Researcher: The target is the BON domain of an uncharacterized protein in the gshII 5' region of Anaplasma centrale.

Target sequence: DDAAILIKINKELFQHGIFSSITVRVSEGRVLLTGTVDSPDKRLKAERVAWQQSEVKEVVNEIAVDK

Starting antibody Fv: VH: EVQLVESGGGLVQPGGSLRLSCAASGFTFSDYEMNWVRQAPGKGLEWVGEIGSSRNGGTTHYAESVKGRFTISRDDSKNSLYLQMNSLKTEDTAVYYCARDSSHYLEEEKDELGEMPWGQGTTVTVSS VL: DIVMTQTPLSLSVTPGQPASISCKSSQSLDLDEEVVFLNWVLQKPGQSPQRLIYEASKRASGVPDRFSGSGSGTDFTLKISRVEAEDVGVYYCMQDLLYDTFGQGTKLEIK

Folding the sequences together gives this model.
């Protein structure tokens, strides 16, 4: 369920302190990540969080890194 | 049926150590985050800490009151959750519960919609 | 940490009458406005806790419809439309947005 995937990703992003920097869109198991973070580690963490969810088929990471 | 059974409680002196166990059955243990919650005599519920599922890397988080003294671990092959308690203090006296993550927004478990299974608790008494 | 504050801390109710419990959080529990991470938990005398309400207003499986929850943001309410003897116990609000934090509890008694 796309809504369940979205909720879980957003909760985990919040717990890692990067929720406010990132916008998540989910459609048919495809996750789009957009936004701006201040380090490559945060961009990578957001992608890992998305892939950790069951039923995710694709993750498109368009998050920009801007110190 | 989901069941969580705590064990390992007992009487221990301040500064001592104790290891609690929680045996899980009736669900795919490895898929769930697990929590420890305690309740001092006559007091309310206090979250102790959590451990993530294998999918989440098994990361742990602790309440400030126990950080550095307690360690949560899990053994998915045994469907077991553990709480190692070191440097115990009298204020750690409580009934300790294990509880399954409150993943109430997932639909996979219709028979348990909105439920957050808890064990029956095991009592730890820290006293001279 | 998200602090949860309940009022009242004790409530004495005549059977058949309504009861209402308030819970306030130190920060919003509405993440992206689609899910509210607020729960109500009941601990009956001598028993383990059980969840009554999740997402502020949704009843867990097996919970009677005389229990209802409402609220958003930082202000939440649990209502019991007609209190029964089996409803005695301690009611906790609990947030599960940033780990878990419980309110102080509200003890419900029958007078």
């Amino acid at each position: 369920d796309d809504a369940a995937i979205l909720i879980k990703i957003n909760k985990e992003l919040f717990q890692h302190g990067i929720f406010s920097s990132i916008t998540v869109r989910v459609s048919e198991g495809r996750v789009l990540l957009t936004g701006t973070v201040d380090s490559p580690d945060k961009r990578l963490k957001a992608e890992r969080v998305a892939w950790q969810q069951s039923e995710v088929k694709e993750v498109v990471n368009e998050i920009a890194v801007d110190k | 049926e989901v069941q969580l059974v705590e064990s390992g409680g007992g009487l221990v002196q301040p500064g001592g150590s104790l290891r609690l166990s929680c045996a899980a059955s009736g669900f795919t243990f490895s898929d769930y985050e697990m929590n420890w919650v305690r309740q001092a005599p006559g007091k309310g519920l206090e979250w102790v800490g959590e451990i993530g599922s294998s999918r989440n890397g098994g990361t742990t988080h602790y309440a400030e009151s126990v950080k550095g003294r307690f360690t949560i671990s899990r053994d998915d092959s045994k469907n077991s959750l553990y709480l190692q308690m070191n440097s115990l203090k009298t204020e750690d006296t409580a009934v300790y519960y294990c509880a399954r993550d409150s993943s109430h927004y997932l639909e996979e478990e219709k028979d348990e919609l909105g439920e957050m299974p808890w064990g029956q608790g095991t009592t730890v008494t820290v006293s001279s | 940490d998200i602090v949860m504050t309940q009022t009242p801390l004790s409530l004495s109710v005549t059977p058949g009458q309504p009861a209402s419990i308030s819970c306030k959080s130190s920060q919003s529990l509405d993440l992206d406005e689609e899910v509210v991470f607020l729960n109500w938990v009941l601990q009956k005398p001598g028993q383990s806790p059980q969840r009554l309400i999740y997402e502020a207003s949704k009843r867990a499986s097996g919970v009677p419809d005389r229990f209802s929850g409402s609220g958003s943001g930082t202000d939440f309410t649990l209502k019991i439309s007609r209190v029964e003897a089996e409803d005695v116990g301690v009611y906790y609000c609990m947030q599960d947005l940033l780990y878990d934090t419980f309110g102080q509890g509200t003890k419900l008694e029958i007078k």

Modeller: Every structure and binding effect discussed here is computed rather than measured.

Researcher: Numbering each chain sequentially, is heavy Leu113Glu with light Asp32Asn worth making?

Modeller: Probably; a slight gain is predicted, and this mutant becomes the baseline. Heavy 113 has no lasting target contact either way, and light 32 still only grazes target Asn10 and Phe19. Light Leu98 loses its contact with target Phe14. The contacts do not explain the gain.

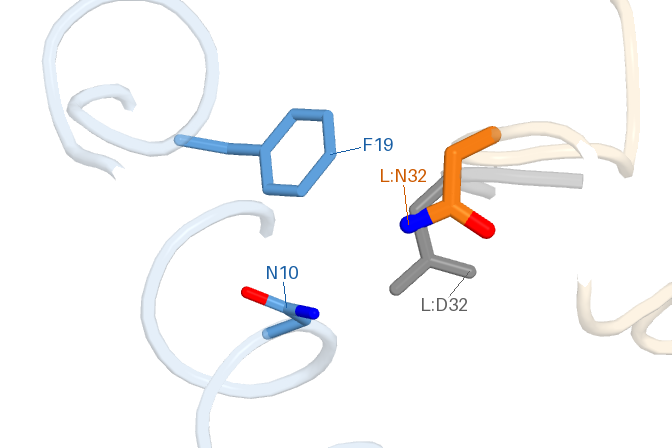
Light Asp32Asn beside target Asn10 and Phe19, with the old side chain gray, the new one orange and target residues blue. Here and below, any dashes link polar atoms that lie close in one sampled model; the text counts only contacts that most of the models share.

Researcher: Does heavy Tyr105Ser/Glu108Lys with light Leu31Ile/Glu34Ile outperform that baseline?

Modeller: No, predicted binding is on par, so the baseline stays. The pose shifts, and light Ile34 settles against target Leu6 and Asn10, while light Ile31 keeps target Phe14 and Phe19. Heavy Lys108 removes a negative charge near target Asp1, but the small heavy Ser105 gives up the tyrosine's packing against target Ala4 and Ile7. Gains and losses may cancel.

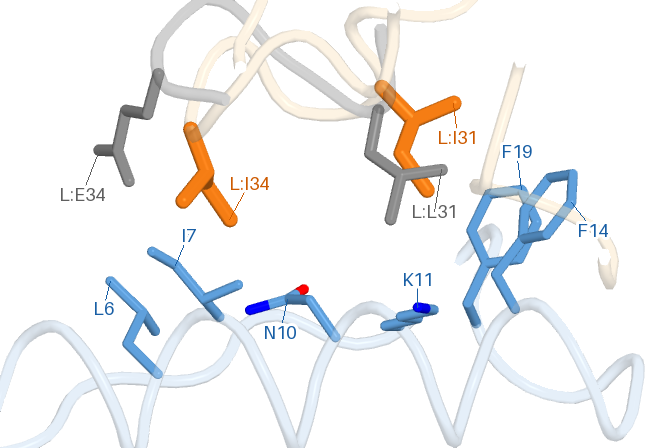
Light Leu31Ile/Glu34Ile with target Leu6, Asn10, Phe14 and Phe19.

Researcher: How does heavy Arg55Leu/Ser103Tyr stack up?

Modeller: Behind the baseline in predicted binding. Heavy Arg55 lies against polar target Gln52, Gln53 and Ser54, and heavy Ser103 skims target Lys11. Leucine may suit that polar patch poorly, or tyrosine may crowd the lysine, but the mutant cannot be placed reliably enough to tell.

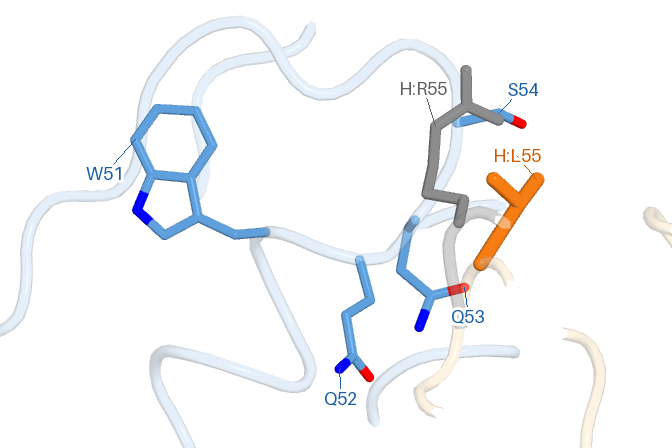
Heavy Arg55Leu with target Trp51, Gln52, Gln53 and Ser54.

Researcher: Is light Asp96Trp/Leu97Trp worth it?

Modeller: Probably not; binding is predicted to fall sharply. In the baseline, light Asp96 and Leu97 make backbone hydrogen bonds to target Lys11 and Gln15 respectively, and the leucine rests on target Phe14. The mutant has no dependable pose, perhaps because two bulky rings cannot fit where this loop approaches so closely.

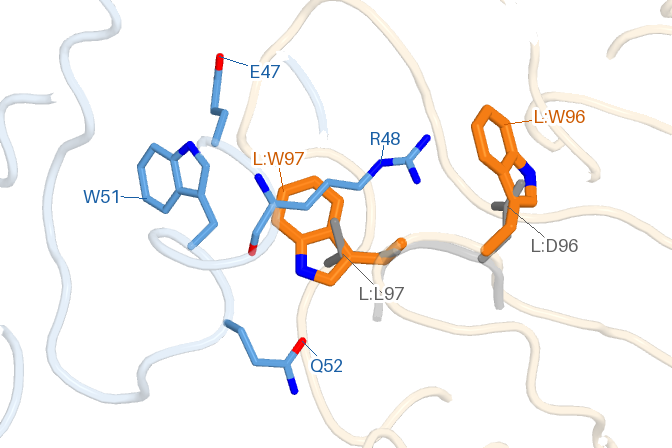
Light Asp96Trp/Leu97Trp with target Glu47, Arg48, Trp51 and Gln52, the old binder overlaid on the new pose.

Researcher: Is it fair to say heavy Gly52Lys/Asn56Gln beats the baseline?

Modeller: Yes, it is predicted to bind better, and both substitutions carry forward. Where glycine has no stable contact, heavy Lys52 forms a salt bridge with target Glu12 and a hydrogen bond to target Gln15. Heavy 56 trades its hydrogen bond to that glutamate for packing against target Gln52. The new charge pair is a plausible cause, though the two substitutions arrive together.

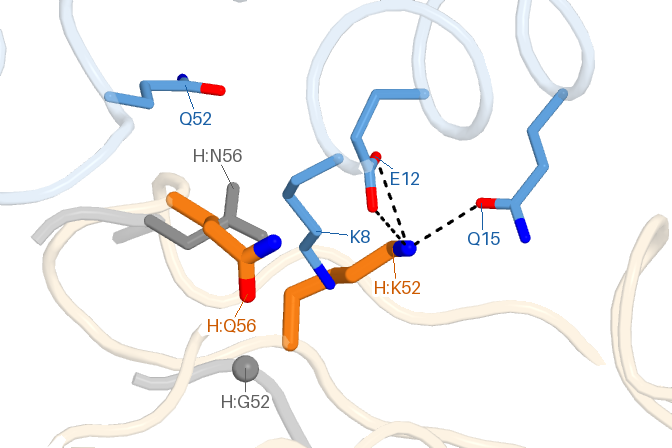
Heavy Gly52Lys/Asn56Gln with target Lys8, Glu12, Gln15 and Gln52.

Researcher: How does heavy Gln56Asn with light Gln27Gly compare?

Modeller: Roughly level in the prediction, so neither is kept. Heavy Asn56 regains its hydrogen bond to target Glu12, and light 27 loses a faint touch on target Phe14. As the pose moves, heavy Glu107 replaces heavy Glu33 as the partner of target Lys8. Reverting heavy 56 appears to cost little, which points to heavy Lys52 for the previous gain.

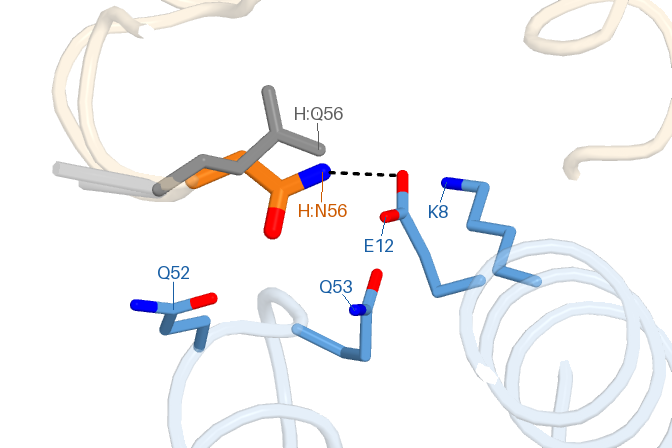
Heavy Gln56Asn with target Lys8, Glu12, Gln52 and Gln53.

Researcher: Would heavy Ser103Gln with light Val35Leu be worthwhile?

Modeller: Not for binding; no change is expected. Both longer side chains reach further: heavy Gln103 lies against target Lys11, and light Leu35 adds target Asn10 to its contact with target Ile7. However, light Leu31 loses that same asparagine, so the packing may be partly just redistributed.

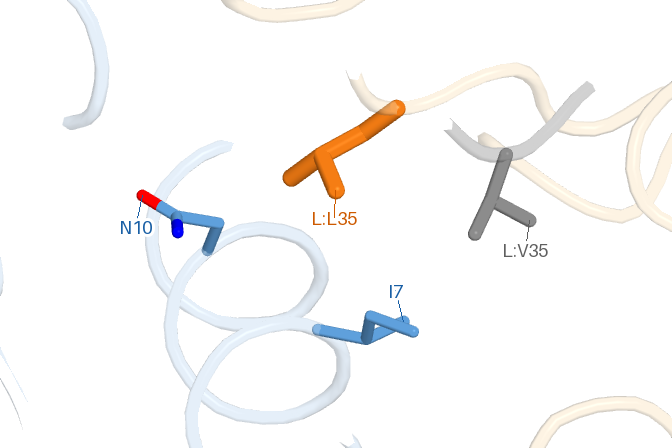
Light Val35Leu with target Ile7 and Asn10.

Researcher: Does light Leu31Val/Phe37Gln/Leu98Val/Tyr99Leu outperform the baseline?

Modeller: No, its predicted binding is far weaker. In the baseline, light Leu31 covers target Asn10, Phe14 and Phe19, light Phe37 meets target Ile7 and Lys11, and light Leu98 and Tyr99 sit by target Gln15. Shortening the leucines and replacing phenylalanine with a polar amide could strip away hydrophobic packing, but without a trustworthy pose the cause remains open.

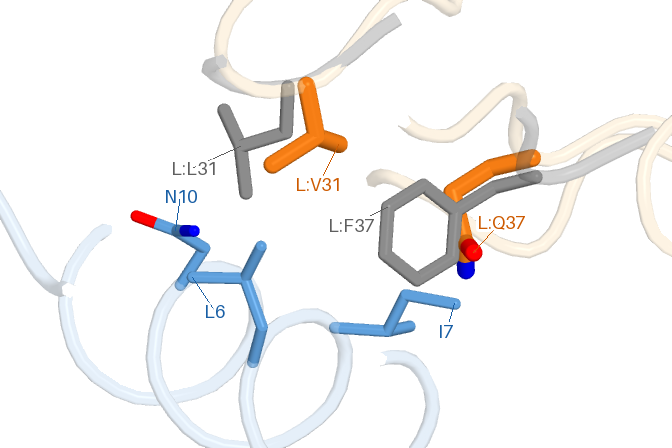
Light Leu31Val/Phe37Gln with target Leu6, Ile7 and Asn10, the old binder overlaid on the new pose.

Researcher: Where does heavy Leu106Val with light Glu34Leu stand?

Modeller: About level in computed binding, so the baseline holds. Light Leu34 finds a hydrophobic partner in target Leu6, while the shorter heavy Val106 loses marginal contact with target Ile5 and Ser54. The salt bridge from heavy Glu33 to target Lys8 goes, as does light Leu31's packing against target Phe14, possibly offsetting the new contact.

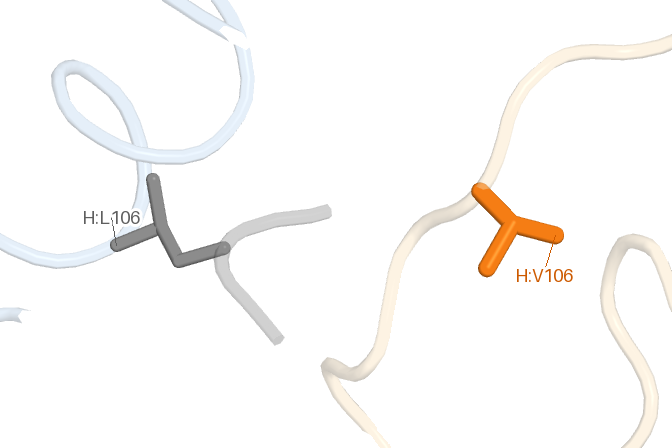
Heavy Leu106Val, the old binder overlaid on the new pose, with no target residue close enough to draw.

Researcher: Is heavy His104Ile/Leu106Val worth making?

Modeller: Not by itself; predicted binding stays about the same. Heavy 104 has no persistent contact as either residue. Heavy Val106 now leans on target Lys8, but that lysine loses its salt bridge with heavy Glu33, which may make an even trade.

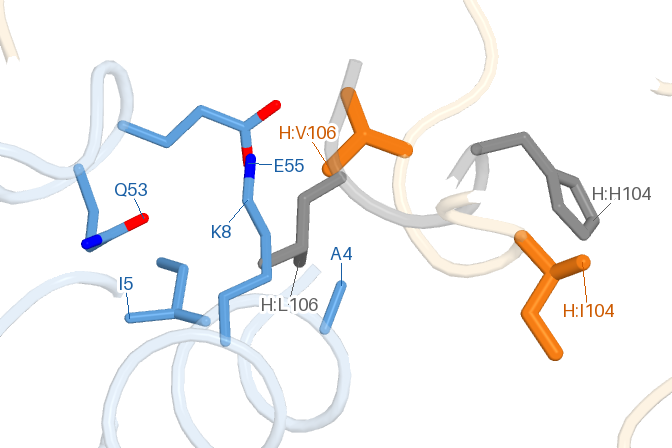
Heavy His104Ile/Leu106Val with target Ala4, Ile5, Lys8 and Glu55.

Researcher: Does light Leu98Phe/Tyr99Arg improve on the baseline?

Modeller: No, it is predicted to underperform. Light Phe98 meets target Gln15 just as leucine does, while light Arg99 loses the tyrosine's slight contact there. Heavy Arg55 gains hydrogen bonds to the target backbone, but these apparently do not make up for the losses, which include heavy Glu33's salt bridge with target Lys8.

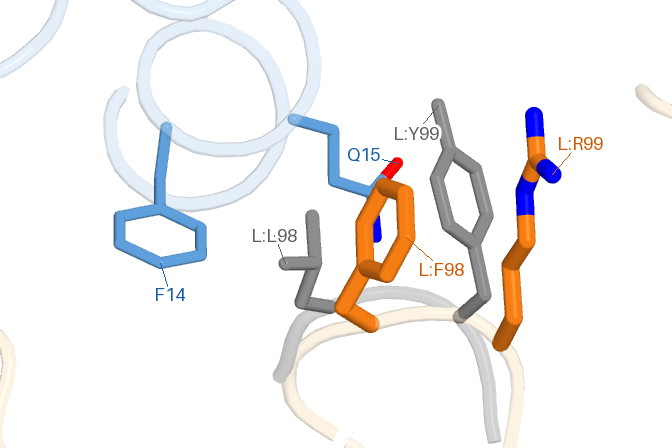
Light Leu98Phe/Tyr99Arg with target Phe14 and Gln15.

Researcher: How does heavy Gly57Glu/His104Ile/Leu106Val/Asp111Gly stack up?

Modeller: Far ahead in predicted binding, and it becomes the baseline. Heavy Val106 nestles against target Asp1, Ile5 and Glu55, and heavy Ile104 brushes target Ala4. That pair alone gives no gain, so heavy Glu57, Gly111 or both seem necessary. The glutamate just reaches target Arg48 and Gln52, where its charge may complement the arginine. The glycine has no lasting contact but might let its loop settle differently.

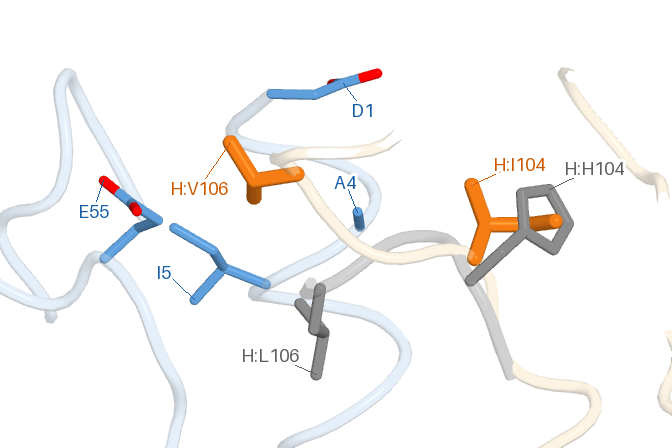
Heavy His104Ile/Leu106Val with target Asp1, Ala4, Ile5 and Glu55, the old binder overlaid on the new pose.

Researcher: Is heavy Glu57Tyr with light Leu97Val worth adding?

Modeller: Probably not; binding is predicted to fall. Light Val97 preserves the contacts with target Phe14 and Gln15, but uncharged heavy Tyr57 no longer reaches target Arg48. Packing also thins elsewhere, including between heavy Val106 and target Ile5. Either substitution could be responsible.

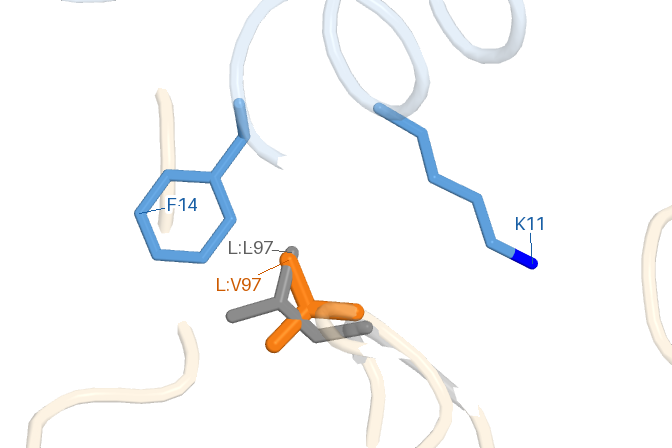
Light Leu97Val with target Lys11 and Phe14.

Researcher: Does heavy Gly114His with light Asp100Trp beat the baseline?

Modeller: No, modelled binding is weaker. Neither position holds a target contact before or after, so the added bulk probably acts indirectly. Heavy Ser103 loses its packing against target Lys8 and its hydrogen bond to target Lys11, although heavy Asp101 gains a salt bridge to the latter.

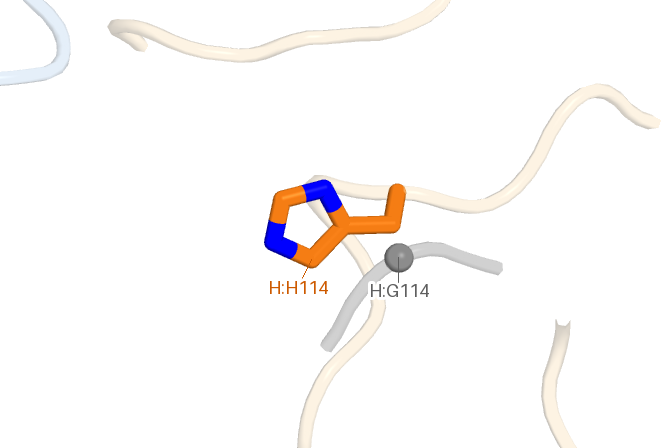
Heavy Gly114His, with no target residue near enough to draw.

Researcher: How does heavy Gln56Ser/Val106Asn with light Leu31Met/Tyr99Ile compare?

Modeller: Far behind, according to the prediction. Three packing residues change at once: heavy Gln56 on target Gln52, heavy Val106 around target Ile5, and light Leu31 on target Phe14 and Phe19. Light Tyr99 only skims target Gln15. Disturbing several patches may be too much, but no reliable pose emerges to show which matters most.

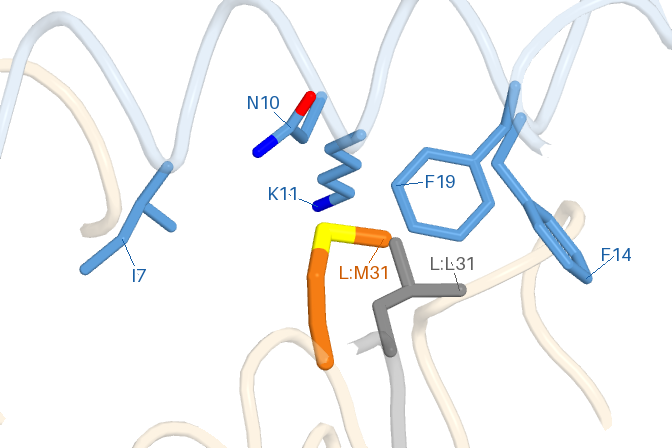
Light Leu31Met with target Asn10, Phe14 and Phe19.

Researcher: Would heavy Ser103Glu/Val106Leu pay off?

Modeller: Probably not; a drop in binding is expected. Heavy Glu103 forms salt bridges with target Lys8 and Lys11, both already contacted by the serine. Heavy Leu106, however, meets only target Ala4 in place of target Asp1, Ile5 and Glu55. The lost fit may outweigh the salt bridges, which must also repay the cost of shedding water.

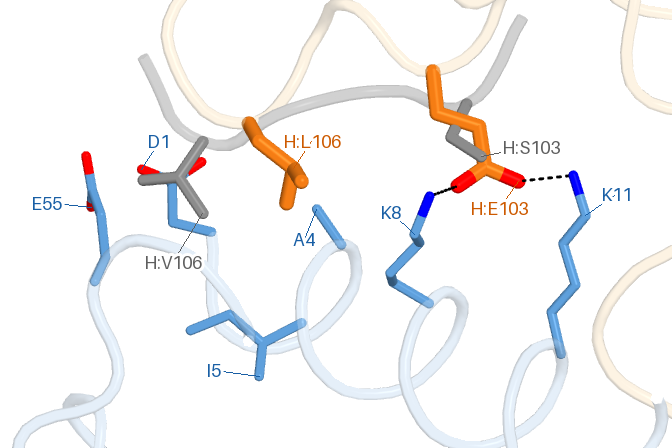
Heavy Ser103Glu/Val106Leu with target Asp1, Ala4, Ile5, Lys8, Lys11 and Glu55.

Researcher: Does heavy Glu57Leu with light Leu97Met outperform the baseline?

Modeller: No, it is predicted to bind far worse. Light Met97 retains the leucine's contacts, while heavy Leu57 loses the approach to target Arg48 and heavy Ser103 lets go of target Lys8 and Lys11. This again suggests value in heavy Glu57, but both mutants that replace it also alter light 97, so the effects cannot be separated.

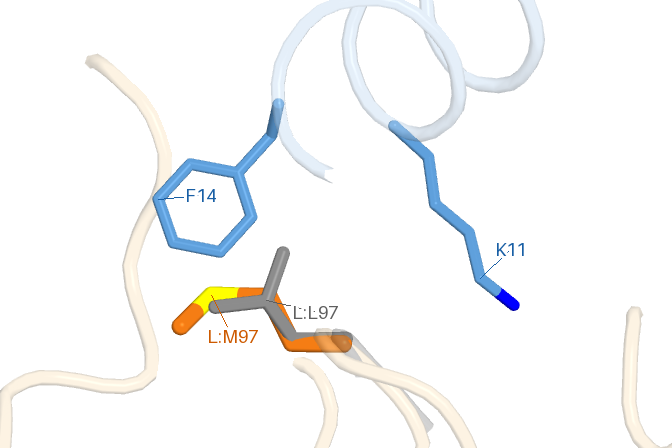
Light Leu97Met with target Lys11 and Phe14.

Researcher: Where does heavy Arg55His/Val106Arg stand?

Modeller: Far behind in computed binding. Heavy 55 exchanges packing against target Gln52 and Ser54 for a backbone hydrogen bond to that glutamine. Heavy 106 leaves target Asp1, Ile5 and Glu55 for a backbone hydrogen bond to target Lys8, which loses its salt bridge with heavy Glu33. Arginine may be too large for the valine's site, and histidine too short to replace the original arginine.

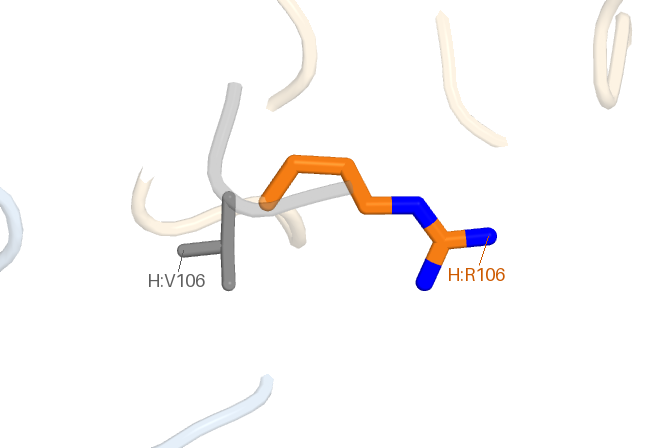
Heavy Val106Arg, the old binder overlaid on the new pose, with no target residue close enough to draw.

Researcher: Which design is best overall?

Modeller: The one carrying heavy Gly52Lys/Asn56Gln/Gly57Glu/His104Ile/Leu106Val/Asp111Gly/Leu113Glu and light Asp32Asn. It is predicted to bind far better than the start, with moderate confidence in its interface.

Final sequence: VH: EVQLVESGGGLVQPGGSLRLSCAASGFTFSDYEMNWVRQAPGKGLEWVGEIKSSRQEGTTHYAESVKGRFTISRDDSKNSLYLQMNSLKTEDTAVYYCARDSSIYVEEEKGEEGEMPWGQGTTVTVSS VL: DIVMTQTPLSLSVTPGQPASISCKSSQSLDLNEEVVFLNWVLQKPGQSPQRLIYEASKRASGVPDRFSGSGSGTDFTLKISRVEAEDVGVYYCMQDLLYDTFGQGTKLEIK

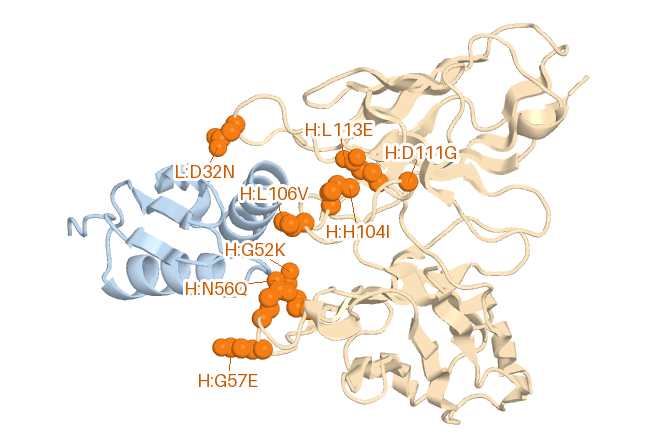
The whole final complex, with the target pale blue, the binder pale orange and side chains that differ from the start as orange spheres.

Researcher: What does this target want from a binder?

Modeller: The predictions favor hydrophobic light-chain residues along the target's helical face: Leu31 and Leu97 on target Phe14, and Val35 and Phe37 on target Ile7. Light Asp96 adds a salt bridge to target Lys11, and light 96 and 97 supply backbone hydrogen bonds.

On the heavy chain, they favor opposite charges, with Lys52 facing target Glu12 and Glu33 facing target Lys8. They also favor long, polar Arg55 against target Gln52 and Ser54, and compact Val106 by target Ile5, the latter in company with heavy Glu57, Ile104 and Gly111. Serine suffices at heavy 103.

They disfavor paired tryptophans at light 96 and 97, changing several packing residues together, and larger or polar replacements for heavy Val106 once it is seated, though each warning rests on combined substitutions. An added salt bridge or hydrogen bond does not ensure better predicted binding when existing packing is lost along with it.